User: The target is a tetratricopeptide repeat protein from Alphaproteobacteria.

Target sequence (residues cited without a prefix): MSKIAGCHKVILAIILATTLGWTAEARADQTDPRLDQLFFQLQDVDEPRQARAIEQLIWGVWLESKSPTLELLMGRVGNAMGQQKFGEALELLHSVVAIAPNYAEGWNKRATVYFLLGQYEDSVADVERTLDLEPRHFGALSGLGLIYMRLRKEAAALDAFERALIVNPHLGQAKAAVKRLRPAVKGKNI

Starting antibody Fv (heavy chain H: and light chain L:, each numbered sequentially): VH: QVQLVQSGAEVKKPGASVKVSCKASGYTFTRYIMHWVRQAPGQGLEWMGNIGRNASLKNYAEKFKNRVTMTRDTSISTAYMELSRLRSDDTAVYYCARLKNSKGENYWGQGTLVTVSS VL: DIVMTQSPLSLPVTPGEPASISCRSSQNLDNEKLEPGLEWYLQKPGQSPQLLIYKVSKRASGVPDRFSGSGSGTDFTLKISRVEAEDVGVYYCFQSYLVPNTFGQGTKVEIK

Computed backbone of the complex, before any changes:
Amino acid sequence: MSKIAGCHKVILAIILATTLGWTAEARADQTDPRLDQLFFQLQDVDEPRQARAIEQLIWGVWLESKSPTLELLMGRVGNAMGQQKFGEALELLHSVVAIAPNYAEGWNKRATVYFLLGQYEDSVADVERTLDLEPRHFGALSGLGLIYMRLRKEAAALDAFERALIVNPHLGQAKAAVKRLRPAVKGKNI
Amino acid sequence: QVQLVQSGAEVKKPGASVKVSCKASGYTFTRYIMHWVRQAPGQGLEWMGNIGRNASLKNYAEKFKNRVTMTRDTSISTAYMELSRLRSDDTAVYYCARLKNSKGENYWGQGTLVTVSS
Amino acid sequence: DIVMTQSPLSLPVTPGEPASISCRSSQNLDNEKLEPGLEWYLQKPGQSPQLLIYKVSKRASGVPDRFSGSGSGTDFTLKISRVEAEDVGVYYCFQSYLVPNTFGQGTKVEIK
Repeated sequence: MSKIAGCHKVILAIILATTLGWTAEARADQTDPRLDQLFFQLQDVDEPRQARAIEQLIWGVWLESKSPTLELLMGRVGNAMGQQKFGEALELLHSVVAIAPNYAEGWNKRATVYFLLGQYEDSVADVERTLDLEPRHFGALSGLGLIYMRLRKEAAALDAFERALIVNPHLGQAKAAVKRLRPAVKGKNI
Repeated sequence: QVQLVQSGAEVKKPGASVKVSCKASGYTFTRYIMHWVRQAPGQGLEWMGNIGRNASLKNYAEKFKNRVTMTRDTSISTAYMELSRLRSDDTAVYYCARLKNSKGENYWGQGTLVTVSS
Repeated sequence: DIVMTQSPLSLPVTPGEPASISCRSSQNLDNEKLEPGLEWYLQKPGQSPQLLIYKVSKRASGVPDRFSGSGSGTDFTLKISRVEAEDVGVYYCFQSYLVPNTFGQGTKVEIK
């Protein structure tokens, strides 16, 4: 089965397919050019169901990678998180970000796990990494708002939720948070 | 009644800049994106770019990316397109447009002729 | 960039007869969760463009039912079942699937 000649043909086909895939499919993760149109579509629509469909497409693109290894690791992360095995998810995510430091969703998932574990400082650091790679990441911005609410930092929380709504005006949780927080924060300043 | 009213025609020399305004009325300005489209004399329509509800999201066609700036002023419901380093082949009618809303309604400005001549 | 190619570029018509305009995209415009961003515009002489069809096949408000759109993937068609004199102008297909959004070259429809 794995003869030397077979290995060379498989290696060459993999290299050629990878090269052609990269030139024909620069379409994965936060660098995918489809996101530019999707974010404008998100701003164009009014209907909640259409907005949710666009959000699902954006999340799908953010989760995509060109790496079978990342795909496997992220699948195991999802399984561990679904079983509330957050320690296991965290160890897997250490590997994800080490292997793919330019993969924004890896950092966002690790920020999420840190938040669920109550490790808020580490969560904020990973959110900042996510936003360096994808400034439009409304999941990370909403998560940052939640972290600051846990930390009782109402002005920072309001800022984070408002930034989330700038890129995605359909976030019901963020809208509700802004409605509660704005009077408390702006009233203190008057 | 939705209206998009553009600034008047302009004559410019090569190397100058032009800033076209588009004043919107009859709808909630901050809930809609704006597109800019131009048409050279005797030519087809050319998409230049768009700007999001709050100006933080902008897309420019590659041809214009280094010369165009799209802005909006929500206090006066006005969108702007500025094109710098003008060339004679920038002579065109420039349109603002609120393309495609939830009911398949579209609204275009009346167009602004920009003439670039040396 | 997605190139939109229209055919024919010039279409002389006889009033009362059907007309058909083809638009081909250089990339597949299908999206299972979203309708294709494929639109048809008419620019009558001396006027700003106006939307006829959006989402491939939906007529814009006030557009007569003699206009219909169809297609999928890379191939799209605008049909006028019975051409009237007021239908004269330049017809453009437009894609909003990817940035930059792009127009076809236009099809000039005129009365023979």

Advisor: All structures and binding effects discussed here are computed, and would take experiments to confirm.

User: The first mutant is L:Lys33→Leu, in CDR-L1, where the lysine packs against the target's Leu57. What happens?

Advisor: This is predicted to weaken binding severely. The mutant has no reliable docking position, so its contacts cannot be read. Leucine might seem a natural partner for Leu57, but the target's Gln41 and Gln56 are also nearby, and the site may need a polar group at the end of the side chain.

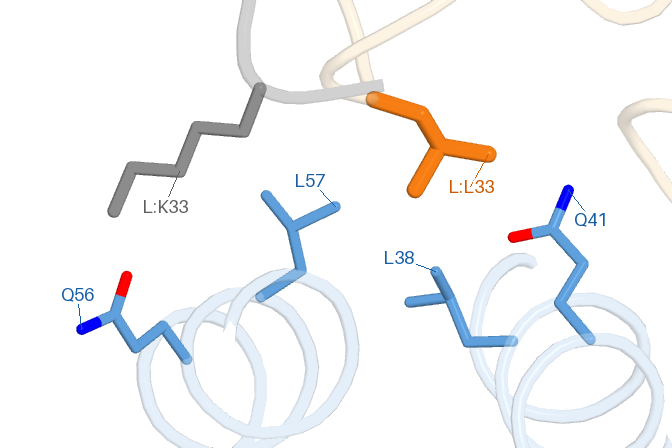
L:Lys33→Leu, overlaid on the earlier design's pose near Leu38, Gln41, Gln56 and Leu57, with the old side chain gray, the new one orange and target residues blue. Dashes in these pictures mark polar contacts in a single prediction; the text follows the consensus of the predictions, so the two can differ.

User: What about H:Arg53→Ser in CDR-H2?

Advisor: The arginine hydrogen-bonds to the backbone of Gln43 and Val45, packs against Gln43 and Pro169, and forms a salt bridge with Asp46. Its own backbone also bonds to Gln43. With serine, the modelled interface deteriorates sharply, and no convincing complex emerges. Serine is probably too short to span these partners, and it has no charge to offer Asp46.

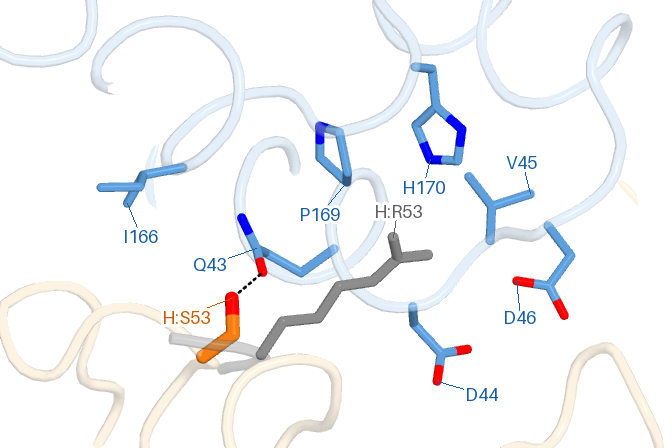
H:Arg53→Ser, shown with the target's Gln43, Val45, Asp46 and Pro169.

User: H:Leu57, in the same loop, rests against the target's Phe40, Gln43 and Arg136. How does H:Leu57→Val fare?

Advisor: The predicted effect is strongly negative, and the antibody's placement becomes uncertain. Valine is still hydrophobic, but it is shorter and branches closer to the backbone, so it may not fill the space as leucine does.

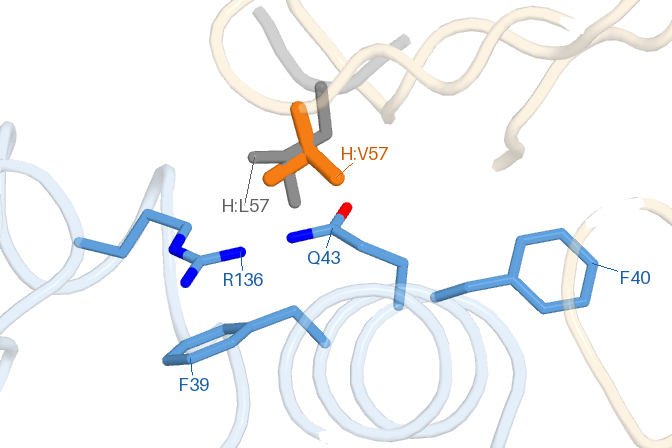
H:Leu57→Val amid the target's Phe39, Phe40, Gln43 and Arg136.

User: Back at the lysine that packs against the target's Leu57, what does L:Lys33→Asn do?

Advisor: Predicted binding is essentially unchanged, and the baseline keeps lysine. Asparagine also packs against Leu57. Neither positive charge nor great length seems necessary, then. Since asparagine is tolerated and leucine is not, polarity is the likelier requirement.

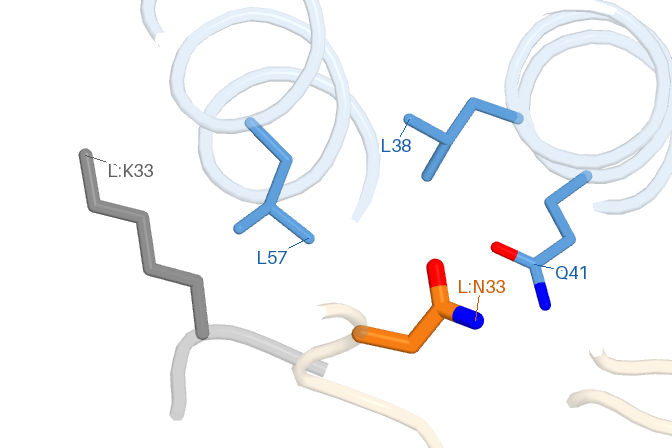
L:Lys33→Asn near the target's Leu38, Gln41 and Leu57, with the old binder overlaid on the new pose.

User: And H:Leu57→Phe, again replacing the leucine against Phe40, Gln43 and Arg136?

Advisor: It is computed to be highly unfavorable, leaving no trustworthy binding arrangement. An aromatic ring could in principle stack with Phe40 or Arg136, but it may be too bulky here. With both a smaller and a larger hydrophobic residue faring badly, the site appears to select for leucine's shape.

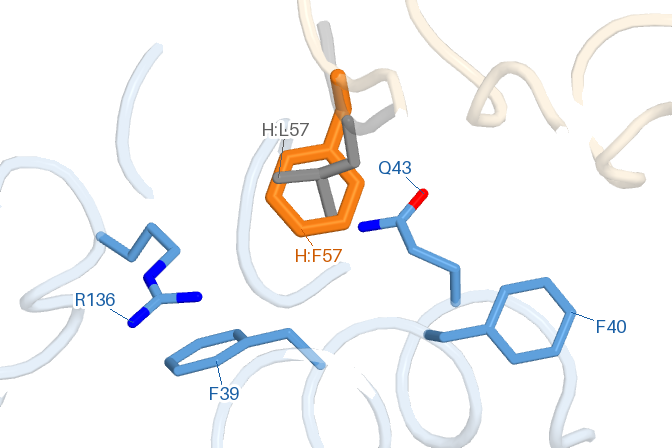
H:Leu57→Phe with the target's Phe39, Phe40, Gln43 and Arg136.

User: Next is H:Gly52→Arg in CDR-H2. The glycine only grazes the target's Phe40 and Gln43.

Advisor: The modelled interface deteriorates badly, with no dependable pose to inspect. Glycine may matter because it takes up so little room: arginine could crowd the target helix or distort the loop that presents H:Arg53. A residue with little contact is not necessarily free to change.

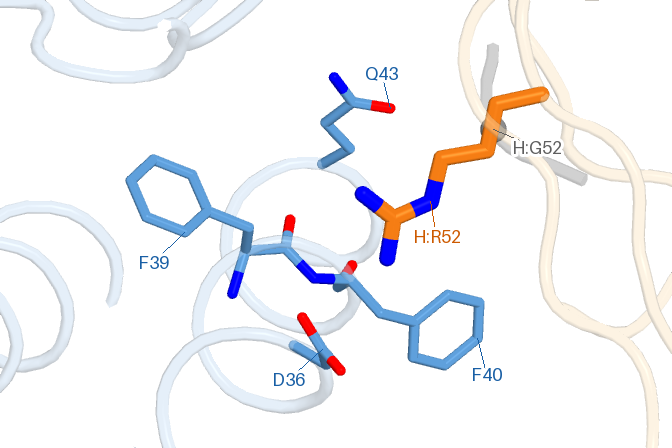
H:Gly52→Arg beside the target's Asp36, Phe39, Phe40 and Gln43.

User: In CDR-L2, L:Lys55 makes marginal contact with the target's Gln50. What comes of L:Lys55→Asn?

Advisor: The predicted effect is about neutral, so the baseline stands. Asparagine has no consistent contact with the target, which suggests a peripheral position. Elsewhere, H:Ile33 gains packing against Asp44, while H:Arg53 loses its bond to the Val45 backbone and its salt bridge with Asp46. The arginine's value therefore probably extends beyond those particular interactions.

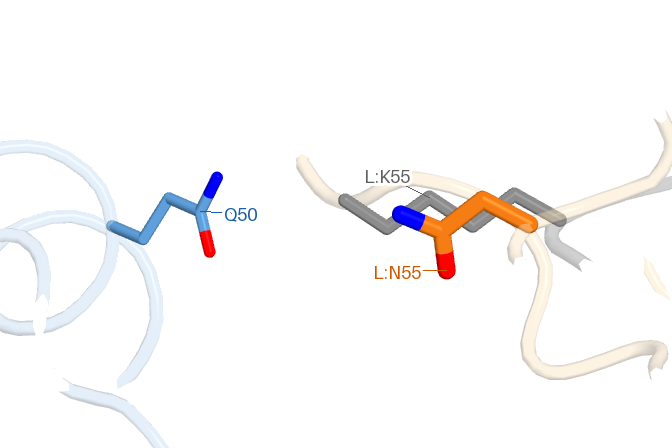
L:Lys55→Asn and the target's Gln50.

User: How about L:Tyr97→His in CDR-L3, where the tyrosine just brushes the target's Gln37?

Advisor: This is predicted to strengthen binding substantially, and the mutant becomes the baseline. Histidine itself still hardly reaches Gln37, so local contacts do not explain the gain. The additions are in other loops: the backbone of H:Asn101 hydrogen-bonds to Asp44, H:Ser102 packs against Val45, and L:Lys33 packs against Gln56. The smaller ring may let the antibody settle differently, bringing CDR-H3 onto the target's Asp44 and Val45.

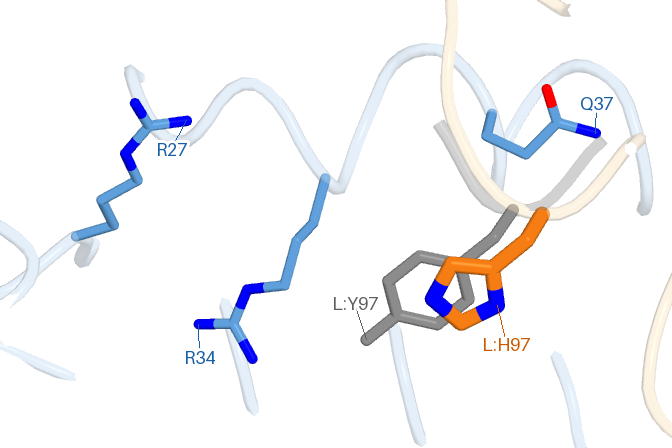
L:Tyr97→His with the target's Arg27, Arg34 and Gln37.

User: The next mutant combines H:Asn101→His in CDR-H3 with L:Ser96→Thr in CDR-L3. What do those positions touch, and what is the result?

Advisor: Both original residues hydrogen-bond through their backbones, H:Asn101 to Asp44 and L:Ser96 to Gln37. With the pair of substitutions the modelled interface improves, and both are carried forward. The backbone bonds survive, and H:His101 also packs against Asp44. Its ring may cover more of that residue, while threonine's branching may steady CDR-L3. Because they arrive together, neither can be given the credit.

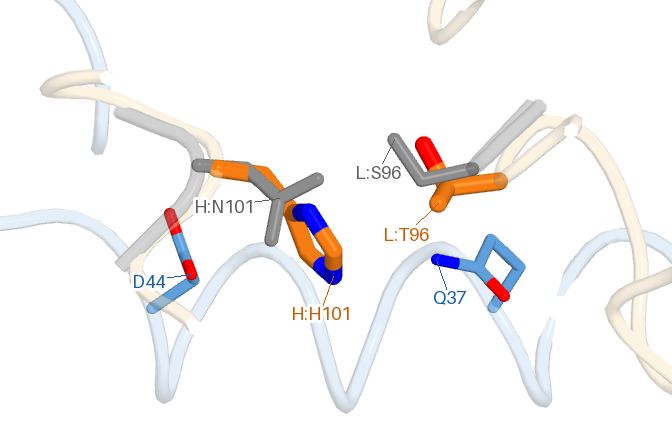
L:Ser96→Thr and H:Asn101→His, with the target's Gln37 and Asp44.

User: What of H:Ile51→Trp in CDR-H2? The isoleucine scarcely meets the target's Phe40.

Advisor: That is computed to be unfavorable, and isoleucine stays. Tryptophan gets no better hold on Phe40. H:Asn54 recovers a hydrogen bond to the Ile166 backbone that the starting design has, but H:Arg53 loses its bond to the Val45 backbone. Position 51 usually faces into the antibody domain, so the large ring may shift the loop without adding useful surface.

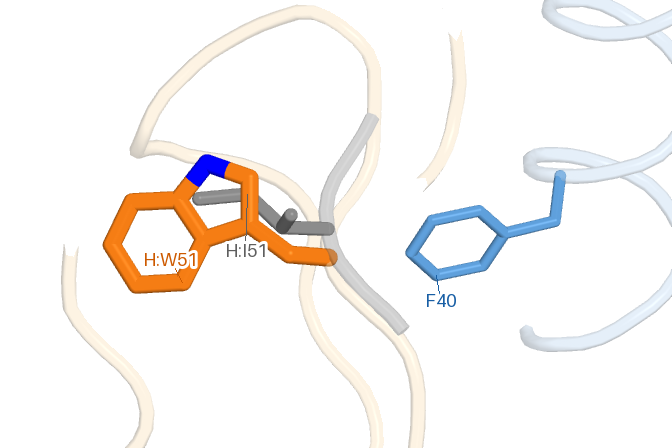
H:Ile51→Trp near the target's Phe40.

User: Further along that loop, H:Ser56 lightly touches the target's Ile166. What does H:Ser56→Tyr give?

Advisor: The predicted effect is positive, and tyrosine joins the baseline. It packs against both Ile166 and Val167. H:Asn54 bonds to the Ile166 backbone here too, while H:Ser102 gives up a bond to the Asp44 backbone. The likely benefit is that the broad ring covers a hydrophobic patch that serine leaves mostly exposed.

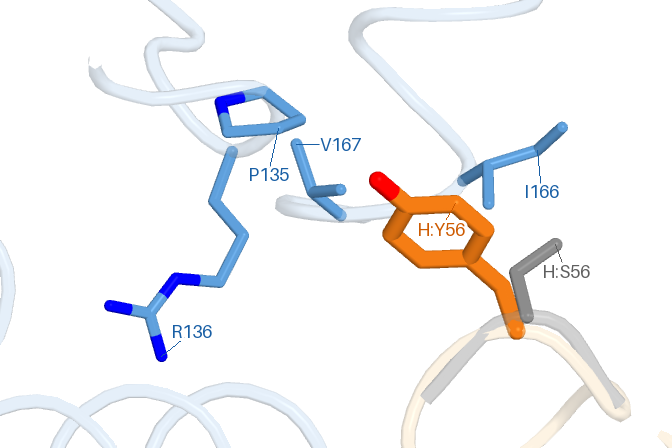
H:Ser56→Tyr with the target's Pro135, Arg136, Ile166 and Val167.

User: H:Arg31, in CDR-H1, forms a salt bridge with the target's Asp46. How does H:Arg31→Asn compare?

Advisor: Predicted binding hardly moves, and the baseline retains arginine. The salt bridge disappears, and asparagine finds no lasting contact in its place. Asp46 also pairs with H:Arg53, H:Lys100 and H:Lys103 in the baseline, so this charge may be redundant.

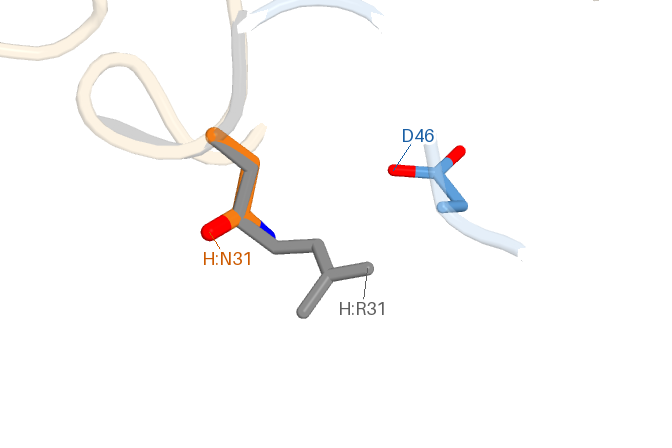
H:Arg31→Asn and the target's Asp46.

User: Now take H:Tyr56→Met together with L:Asn101→Ser. The tyrosine lies against the target's Ile166 and Val167, and the CDR-L3 asparagine hydrogen-bonds to Gln37.

Advisor: The combination is predicted to weaken binding, so neither substitution is kept. Methionine still packs against Ile166 but misses Val167, and serine has no stable contact with the target. H:Ser102 regains its bond to the Asp44 backbone, apparently without making up the difference. A narrower cover on the hydrophobic patch and a side chain too short to reach Gln37 are both plausible costs, and this mutant cannot separate them.

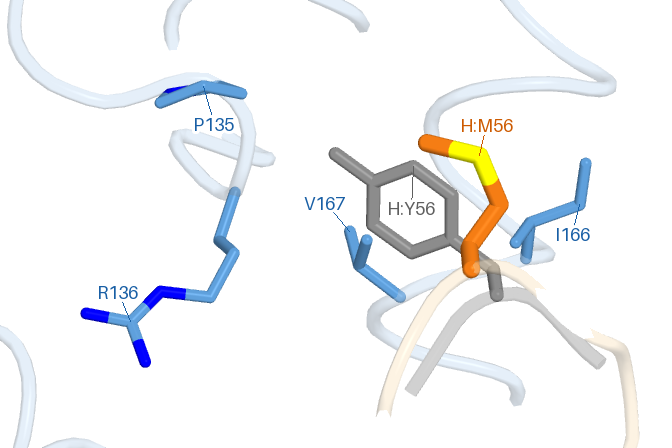
H:Tyr56→Met with the target's Pro135, Arg136, Ile166 and Val167.

User: What happens with H:Leu99→Arg in CDR-H3, where leucine has only slight contact with the target's Asp44?

Advisor: The modelled interface deteriorates, and the baseline keeps leucine. Arginine forms no salt bridge with Asp44 and remains at the margin of contact, while H:Ser102 loses a hydrogen bond to that aspartate. Leucine may support the base of CDR-H3, where a long, charged side chain could disturb the loop.

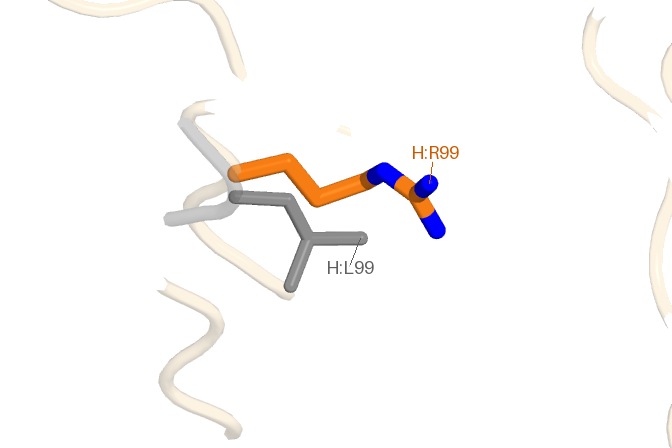
H:Leu99→Arg, with no target residue close enough to be drawn.

User: Which design comes out best overall?

Advisor: It is the one carrying L:Tyr97→His, L:Ser96→Thr, H:Asn101→His and H:Ser56→Tyr. Its interface is modelled with confidence, and its predicted binding is far stronger than that of the starting antibody.

Its sequence is: VH: QVQLVQSGAEVKKPGASVKVSCKASGYTFTRYIMHWVRQAPGQGLEWMGNIGRNAYLKNYAEKFKNRVTMTRDTSISTAYMELSRLRSDDTAVYYCARLKHSKGENYWGQGTLVTVSS VL: DIVMTQSPLSLPVTPGEPASISCRSSQNLDNEKLEPGLEWYLQKPGQSPQLLIYKVSKRASGVPDRFSGSGSGTDFTLKISRVEAEDVGVYYCFQTHLVPNTFGQGTKVEIK

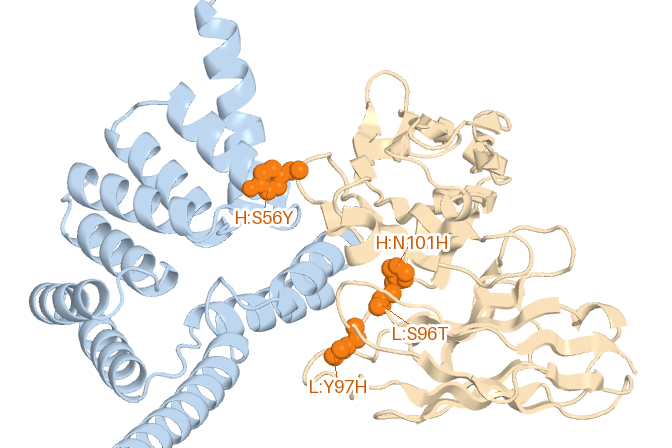
The whole final complex, with the target pale blue, the binder pale orange and side chains that differ from the start as orange spheres.

User: So what does this target want from a binder?

Advisor: The predictions favor a closely fitted CDR-H2 against the target's Phe40 and Gln43. That means tiny glycine at H:52, leucine at H:57, and a long, hydrogen-bonding arginine at H:53 reaching toward Val45, Asp46 and Pro169. H:Ile33 and H:Asn50 add packing on Phe40, and an aromatic tyrosine at H:56 covers Ile166 and Val167.

Around Asp44 and Asp46, they favor hydrogen-bonding and basic residues, supplied by H:Lys100, H:His101, H:Ser102 and H:Lys103, although the charge at H:31 appears dispensable. On the light chain, they favor a polar residue at L:33 beside the hydrophobic L:Leu34, both against the target's Leu57. In CDR-L3, histidine is preferred to tyrosine at L:97, with L:Thr96 and L:Asn101 bonding to Gln37 and L:Leu98 and L:Val99 packing along the same helix.

The changes to avoid, by these predictions, are leucine at L:33, shortening H:Arg53 to serine, resizing H:Leu57, and putting tryptophan at H:51 or arginine at H:52 or H:99. Extra bulk or charge seems useful only where it can reach a matching surface without disturbing the loop that carries it.